# Substitutions in a minibinder against the HicA toxin

The target is the HicA toxin of a toxin-antitoxin system from Imperialibacter.

Target sequence: MRLLPTEHKDIMNLLKEAGLDNEILLTKKTGWVHLKHKGGVFSFHRKKVTSLESGKFIDSLEYYVGMPRKPEKVENWLEVAEQLKAWLEK

Starting binder sequence: SEQRLDEASVEADVRLDELYQLIDENQAKAKKGKKAKGSLKTLNELHALAKKMQKGMNSMSEKELKALIAINEGLIAALQ

Here is the predicted structure of the unmutated complex.
């Protein structure tokens, strides 16, 4: 998995605001991002979803937060970033 | 033990990701007529197994996830 420019910028800004330089672990095939901090992990997953609308294929992005065994869908990237910010402030 | 379960879940995801990468690399070699680890038939079966393992993680305990990690480490070694 490769971070989109917006995702990378937002993650780096949030880490900088928290005073952290945490390692970002990207998985290439399973599509996960794992961030370790103070003995905990924040993880998110991005999935491309193709749907058929009016005879035409439409691509969209789905985001999930939580652990690979129990991912929970969220509405968009903004929700992921908000949850990451809250997790870093704990 | 929730922390241990989370850590095992992440490690299992990482090992499974490595397995997928090796399967893809060997499938590409086999399609090009190069020497691959395993036949294309075997590699396709391993890819299907990897998908089942990924889906099965939803119901695994920490011990089961660690066993899954060990299985994937063995498959990874075989495909290198």
């Amino acid at each position: 998995m490769r971070l989109l420019p917006t995702e990378h910028k937002d993650i780096m800004n949030l880490l900088k605001e928290a005073g952290l330089d945490n390692e970002i672990l990207l998985t290439k095939k399973t599509g996960w991002v794992h961030l370790k901090h103070k003995g905990g992990v924040f993880s998110f997953h991005r999935k491309k979803v193709t749907s058929l609308e009016s005879g035409k294929f439409i691509d969209s992005l789905e985001y999930y937060v939580g652990m690979p065994r129990k991912p929970e869908k969220v509405e968009n990237w903004l929700e992921v970033a908000e949850q990451l910010k809250a997790w870093l402030e704990k | 033990s929730e922390q241990r379960l989370d850590e095992a879940s992440v490690e299992a995801d990482v090992r499974l990701d490595e397995l997928y990468q090796l399967i893809d690399e060997n499938q590409a070699k086999a399609k090009k007529g190069k020497k691959a680890k395993g036949s294309l038939k075997t590699l396709n079966e391993l890819h299907a197994l990897a998908k089942k393992m990924q889906k099965g993680m939803n119901s695994m305990s920490e011990k089961e996830l660690k066993a899954l990690i060990a299985i994937n480490e063995g498959l990874i070694a075989a495909l290198q």

Every structure and outcome here comes from computational prediction, and nothing is measured in the lab.

1. D17W, in the binder's first helix, is predicted to be strongly deleterious. Asp17 lies against the target's Thr27, Lys29 and Thr30 and hydrogen-bonds to the loop backbone from Lys28 to Thr30. A carboxylate suits a run of backbone NH groups, and a bulky indole cannot accept those bonds, which may be why the variant has no reliable placement on the target. The starting design remains the running best.

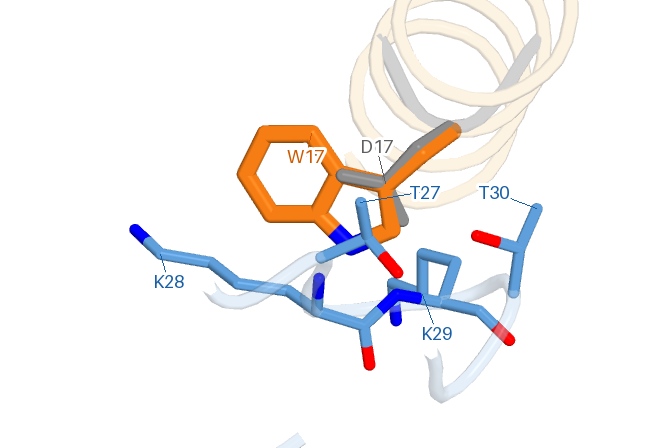
D17W overlaid on the earlier pose, with the old side chain gray, the new one orange and target residues Thr27 to Thr30 blue. Dashes in these pictures mark polar contacts in a single prediction; the description keeps to bonds found in a majority of the models.

2. L5A in helix 1 and N72Q in helix 3 together improve predicted binding, and both are carried forward. Ala5 rests on target Arg69 as Leu5 did, while position 72 makes no lasting contact in either form. Arg69 gains a salt bridge to binder Asp6, and its backbone partner in the binder shifts from Met60 to Ser59. Binder Asp24 loses its packing against target Lys29. The smaller alanine may let Arg69 settle differently, but neither substitution is tested alone.

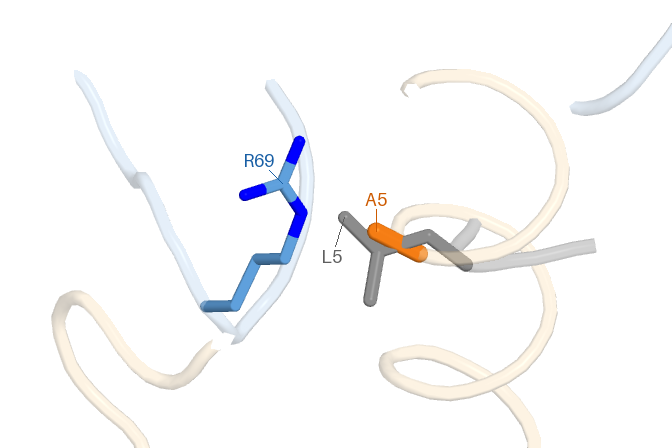
L5A beside target Arg69.

3. L75I, in helix 3, is predicted to be beneficial and joins the running best. Neither leucine nor isoleucine holds a contact with the target here, so the contacts do not explain the gain.

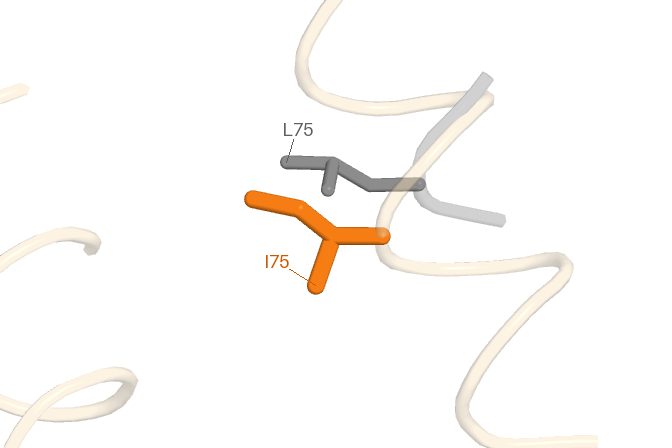
L75I, with no target residue near enough to draw.

4. With S9K, in helix 1, predicted binding is sharply reduced. Ser9 fits against target Pro68 and Arg69 and hydrogen-bonds to the Arg69 backbone, whereas the lysine variant cannot be placed with confidence. Lysine is probably too long for this spot, and its positive charge beside Arg69 may add to the cost. Ser9 stays.

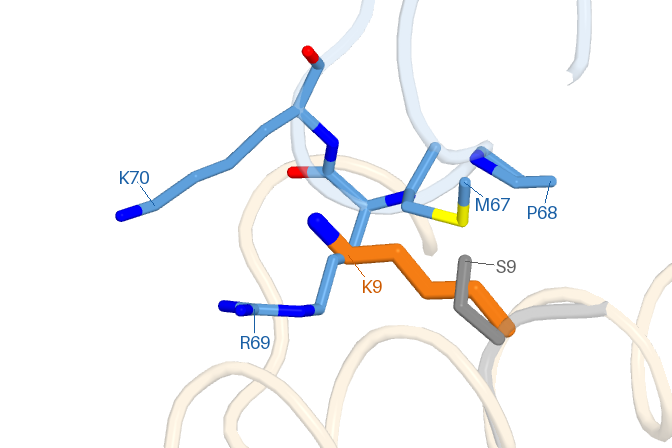
S9K overlaid on the earlier pose, with target residues Met67 to Lys70.

5. A5Q in helix 1, paired with L65Q in helix 3, is predicted to weaken binding greatly, and neither is kept. Ala5 and Leu65 both lean on target Arg69. Gln5 keeps that contact and adds a hydrogen bond, but Gln65 only grazes the arginine. Binder Glu2 loses its salt bridge to Arg69 and Ser9 leaves target Pro68, although binder Gln3 and Val10 gain contacts. The disturbance around Arg69 seems to outweigh those additions, and either substitution could be responsible.

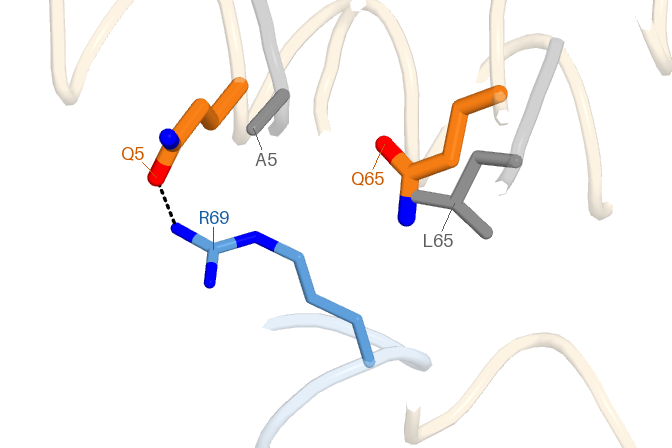
A5Q and L65Q around target Arg69.

6. Y20E, further along helix 1, is predicted to be highly deleterious and is dropped. Tyr20 lies across target Lys29 and Thr30, and with glutamate no dependable complex emerges. An acid near a lysine looks attractive, but this part of the loop appears to prefer the broad packing surface of the ring.

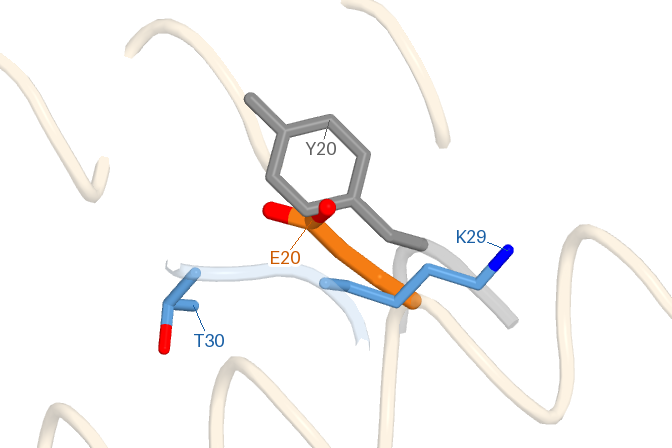
Y20E with target Lys29 and Thr30.

7. S59G, in the loop between helices 2 and 3, is predicted to strengthen binding and is carried forward. In the running best, Ser59 by now only brushes target Arg69, whereas Gly59 makes a backbone-to-backbone hydrogen bond with it. Glycine's conformational freedom plausibly helps the binder's main chain line up for that bond.

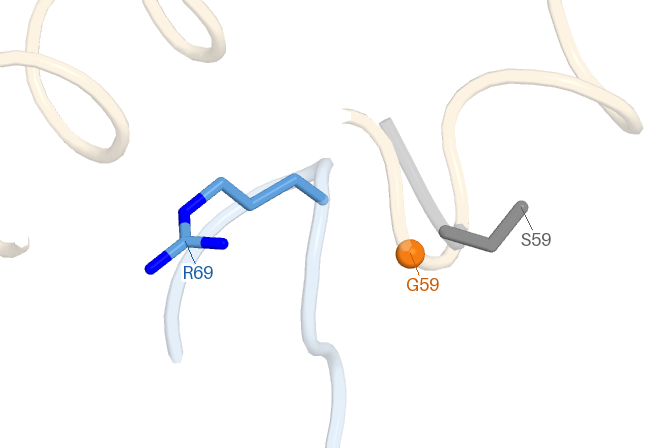
S59G next to target Arg69.

8. S9M reduces predicted binding by a wide margin and is not kept. Methionine retains serine's contacts with target Pro68 and Arg69 and reaches Met67 too, while binder Val10 picks up target Val41. However, Arg69 loses its packing with binder Ala5 and its salt bridge with Asp6, and binder Asp13 loses its hydrogen bond to target Thr27. Since methionine is uncharged, bulk alone seems enough to unsettle the helix.

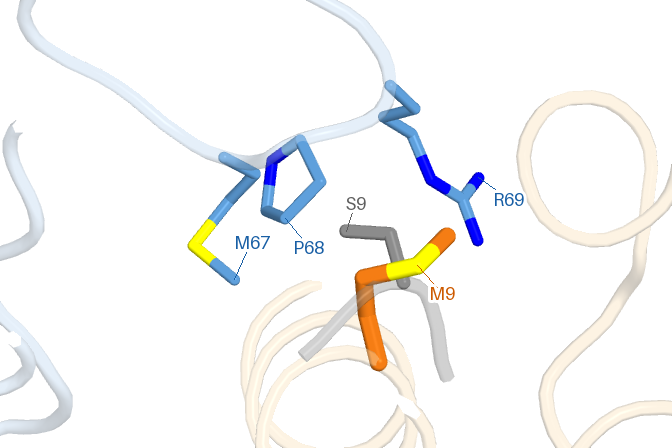
S9M with target Met67, Pro68 and Arg69.

9. The helix 1 pair E7Q and S9W is predicted to be strongly deleterious, leaving the running best as it is. Glu7 hardly reaches target Gly39, while Gln7 sits against it and bonds to its backbone. Trp9 keeps target Pro68 but trades Arg69 for Trp32 and His34. Binder Gln3 and Val10 gain packing, yet Glu2 and Ala5 let go of target Arg69, and Asp13 of target Pro68. This fits crowding at position 9, though the effect of Gln7 cannot be separated.

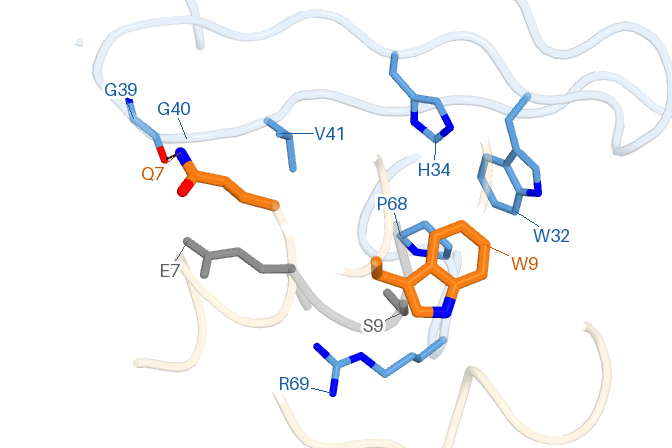
S9W and E7Q among target residues including Trp32, His34, Gly39, Pro68 and Arg69.

10. When S9V is combined with L65E, predicted binding is much reduced, and both are discarded. Val9 adds target Met67 to serine's contacts. Glu65 replaces leucine's packing on target Arg69 with a salt bridge, while binder Glu2 loses its own bridge there. The arginine may simply be swapping acidic partners at the cost of nonpolar cover, or the branched valine may already be too large.

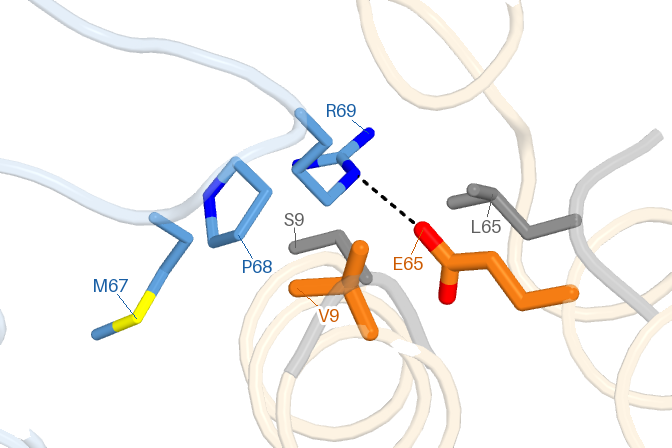
S9V and L65E with target Met67, Pro68 and Arg69.

11. H47K, in helix 2, is predicted to be neutral. Neither side chain engages the target consistently, which fits the lack of a clear effect. The running best keeps His47.

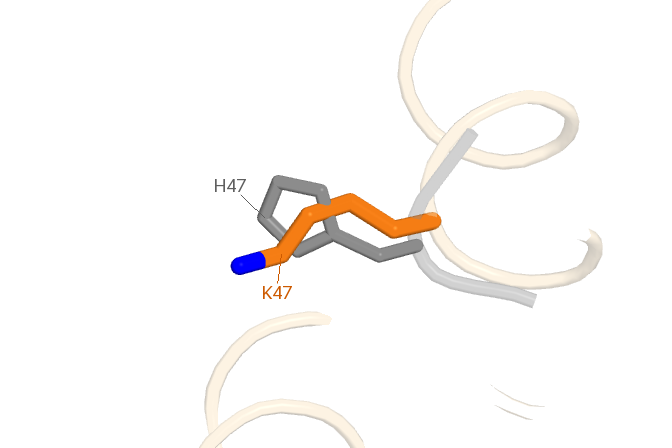
H47K, with no target residue within drawing range.

12. D13Q and D17N, both in helix 1, are together predicted to weaken binding severely. Asp13 hydrogen-bonds to target Thr27, Thr30 and His34 and nestles against Trp32 and Pro68, while Asp17 holds the target backbone from Lys28 to Thr30. The variant has no trustworthy pose. Amides can still hydrogen-bond, so charge or exact geometry probably matters at one or both sites. Both aspartates stay.

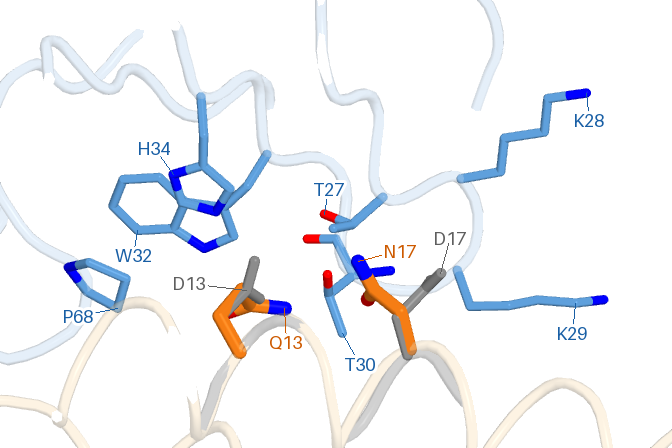
D13Q and D17N overlaid on the earlier pose, with target Thr27 to Thr30, Trp32, His34 and Pro68.

13. E18G in helix 1 with Q72K in helix 3 is predicted to be deleterious and is not adopted. Neither position has a persistent target contact before or after, so the interface offers no direct explanation. Glycine might destabilize the helix beside binder Asp17, but this step does not isolate it.

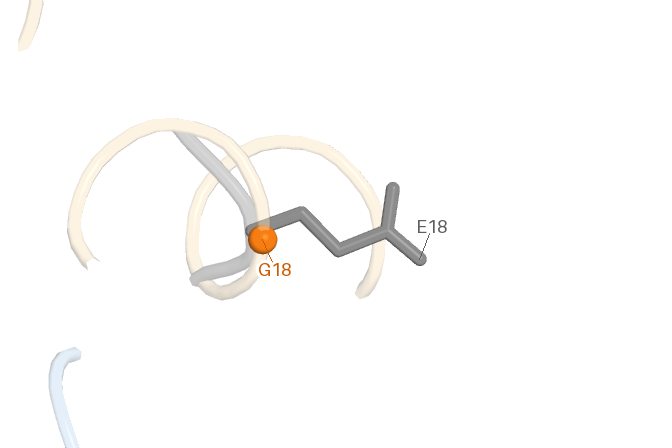
E18G, with no target residue close enough to show.

14. Predicted binding falls steeply with D6E in helix 1 and Q54I in helix 2, so neither is retained. Asp6 touches target Met67 and forms a salt bridge with Arg69, while Gln54 only skims target Thr30 and His45. The variant's position on the target is uncertain. Glutamate's extra methylene could misplace the charge, although the isoleucine may also contribute.

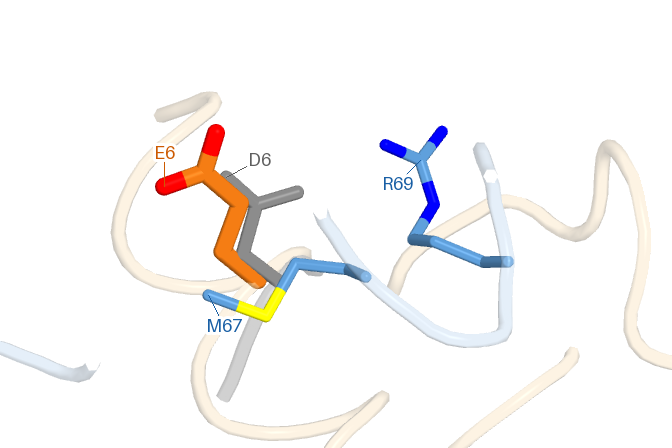
D6E with target Met67 and Arg69.

15. S9Y, together with the loop substitution N58G, is predicted to be very deleterious, and the running best stands. Tyr9 adds target Trp32 to serine's contacts. Asn58 lightly touches target Pro68 to Pro71, and Gly58 keeps only a faint contact with Arg69. Binder Gln21 gains target Lys29, but Asp13 leaves target Pro68, and Arg69 loses both the bond from binder Gly59 and the packing from Leu65. Bulk at position 9, a looser binder loop, or both could account for this.

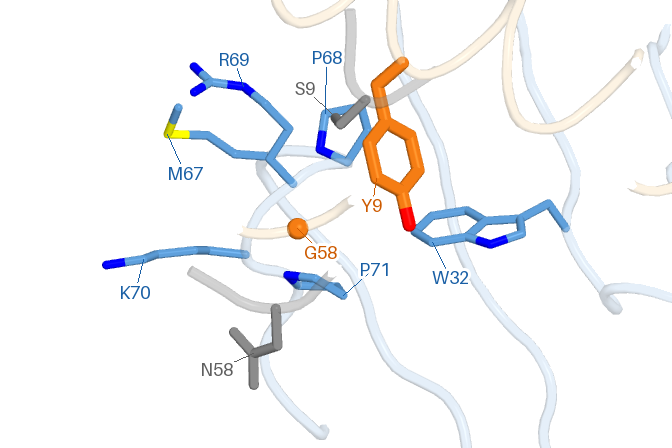
S9Y and N58G with target Trp32 and Met67 to Pro71.

16. V10N and D13P, in helix 1, are predicted to weaken binding greatly and are set aside. Val10 rests on target His34, and Asp13 bonds to that histidine and to target Thr27 and Thr30. No convincing pose is found for the variant. Proline cannot make those bonds and tends to kink a helix, and asparagine puts a polar group at a packing site, so either could do harm.

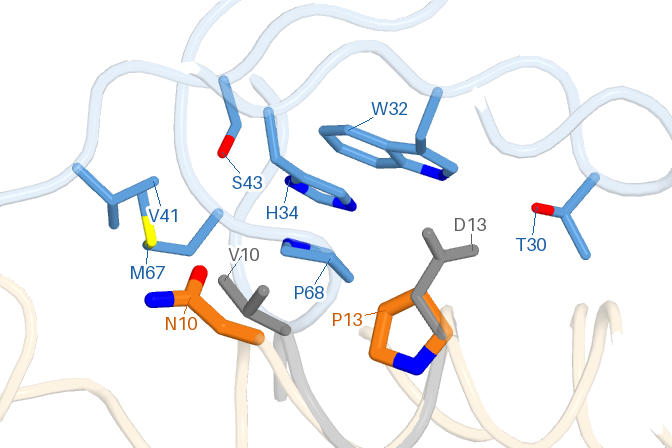
D13P and V10N overlaid on the earlier pose, with target residues including Thr30, Trp32, His34, Val41 and Pro68.

The overall best design is the one from step 7, carrying L5A, S59G, N72Q and L75I. Its predicted binding is greatly improved over the start, and its interface is modelled with confidence.

Final binder sequence: SEQRADEASVEADVRLDELYQLIDENQAKAKKGKKAKGSLKTLNELHALAKKMQKGMNGMSEKELKALIAIQEGIIAALQ

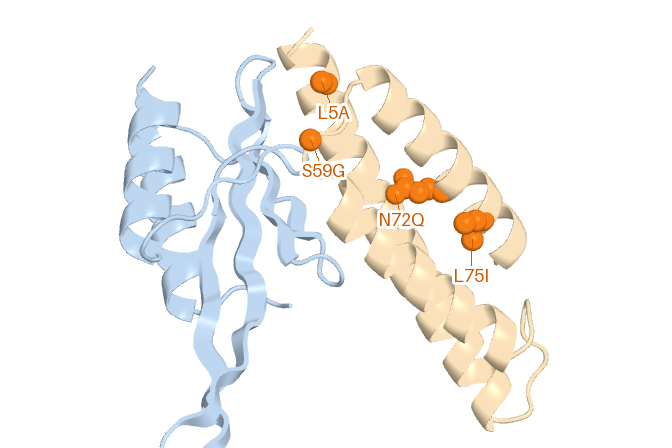
The whole final complex, with the target pale blue, the binder pale orange and side chains that differ from the start as orange spheres.

The predictions favor a binder whose first helix spans two target loops, one around Lys29 and the other around Arg69. On the Lys29 side they favor short acids at binder positions 13 and 17, the first bonding to target Thr27, Thr30 and His34 and the second to the loop backbone. Tyrosine is much preferred to glutamate at position 20. Binder Val10 and Leu16 add packing on target His34 and Thr30 respectively, and Asp24 pairs with target Lys29, though none of these is tested alone.

Around target Arg69, the favored design supplies acids at positions 2 and 6, a small alanine at 5, leucine at 65 and a backbone hydrogen bond from Gly59. Position 9 is best left as a small serine, since every variant with a larger residue there is predicted to bind far more weakly. The predictions also argue against replacing the aspartates at 13 and 17, and against new contacts that come at the expense of those already surrounding target Arg69.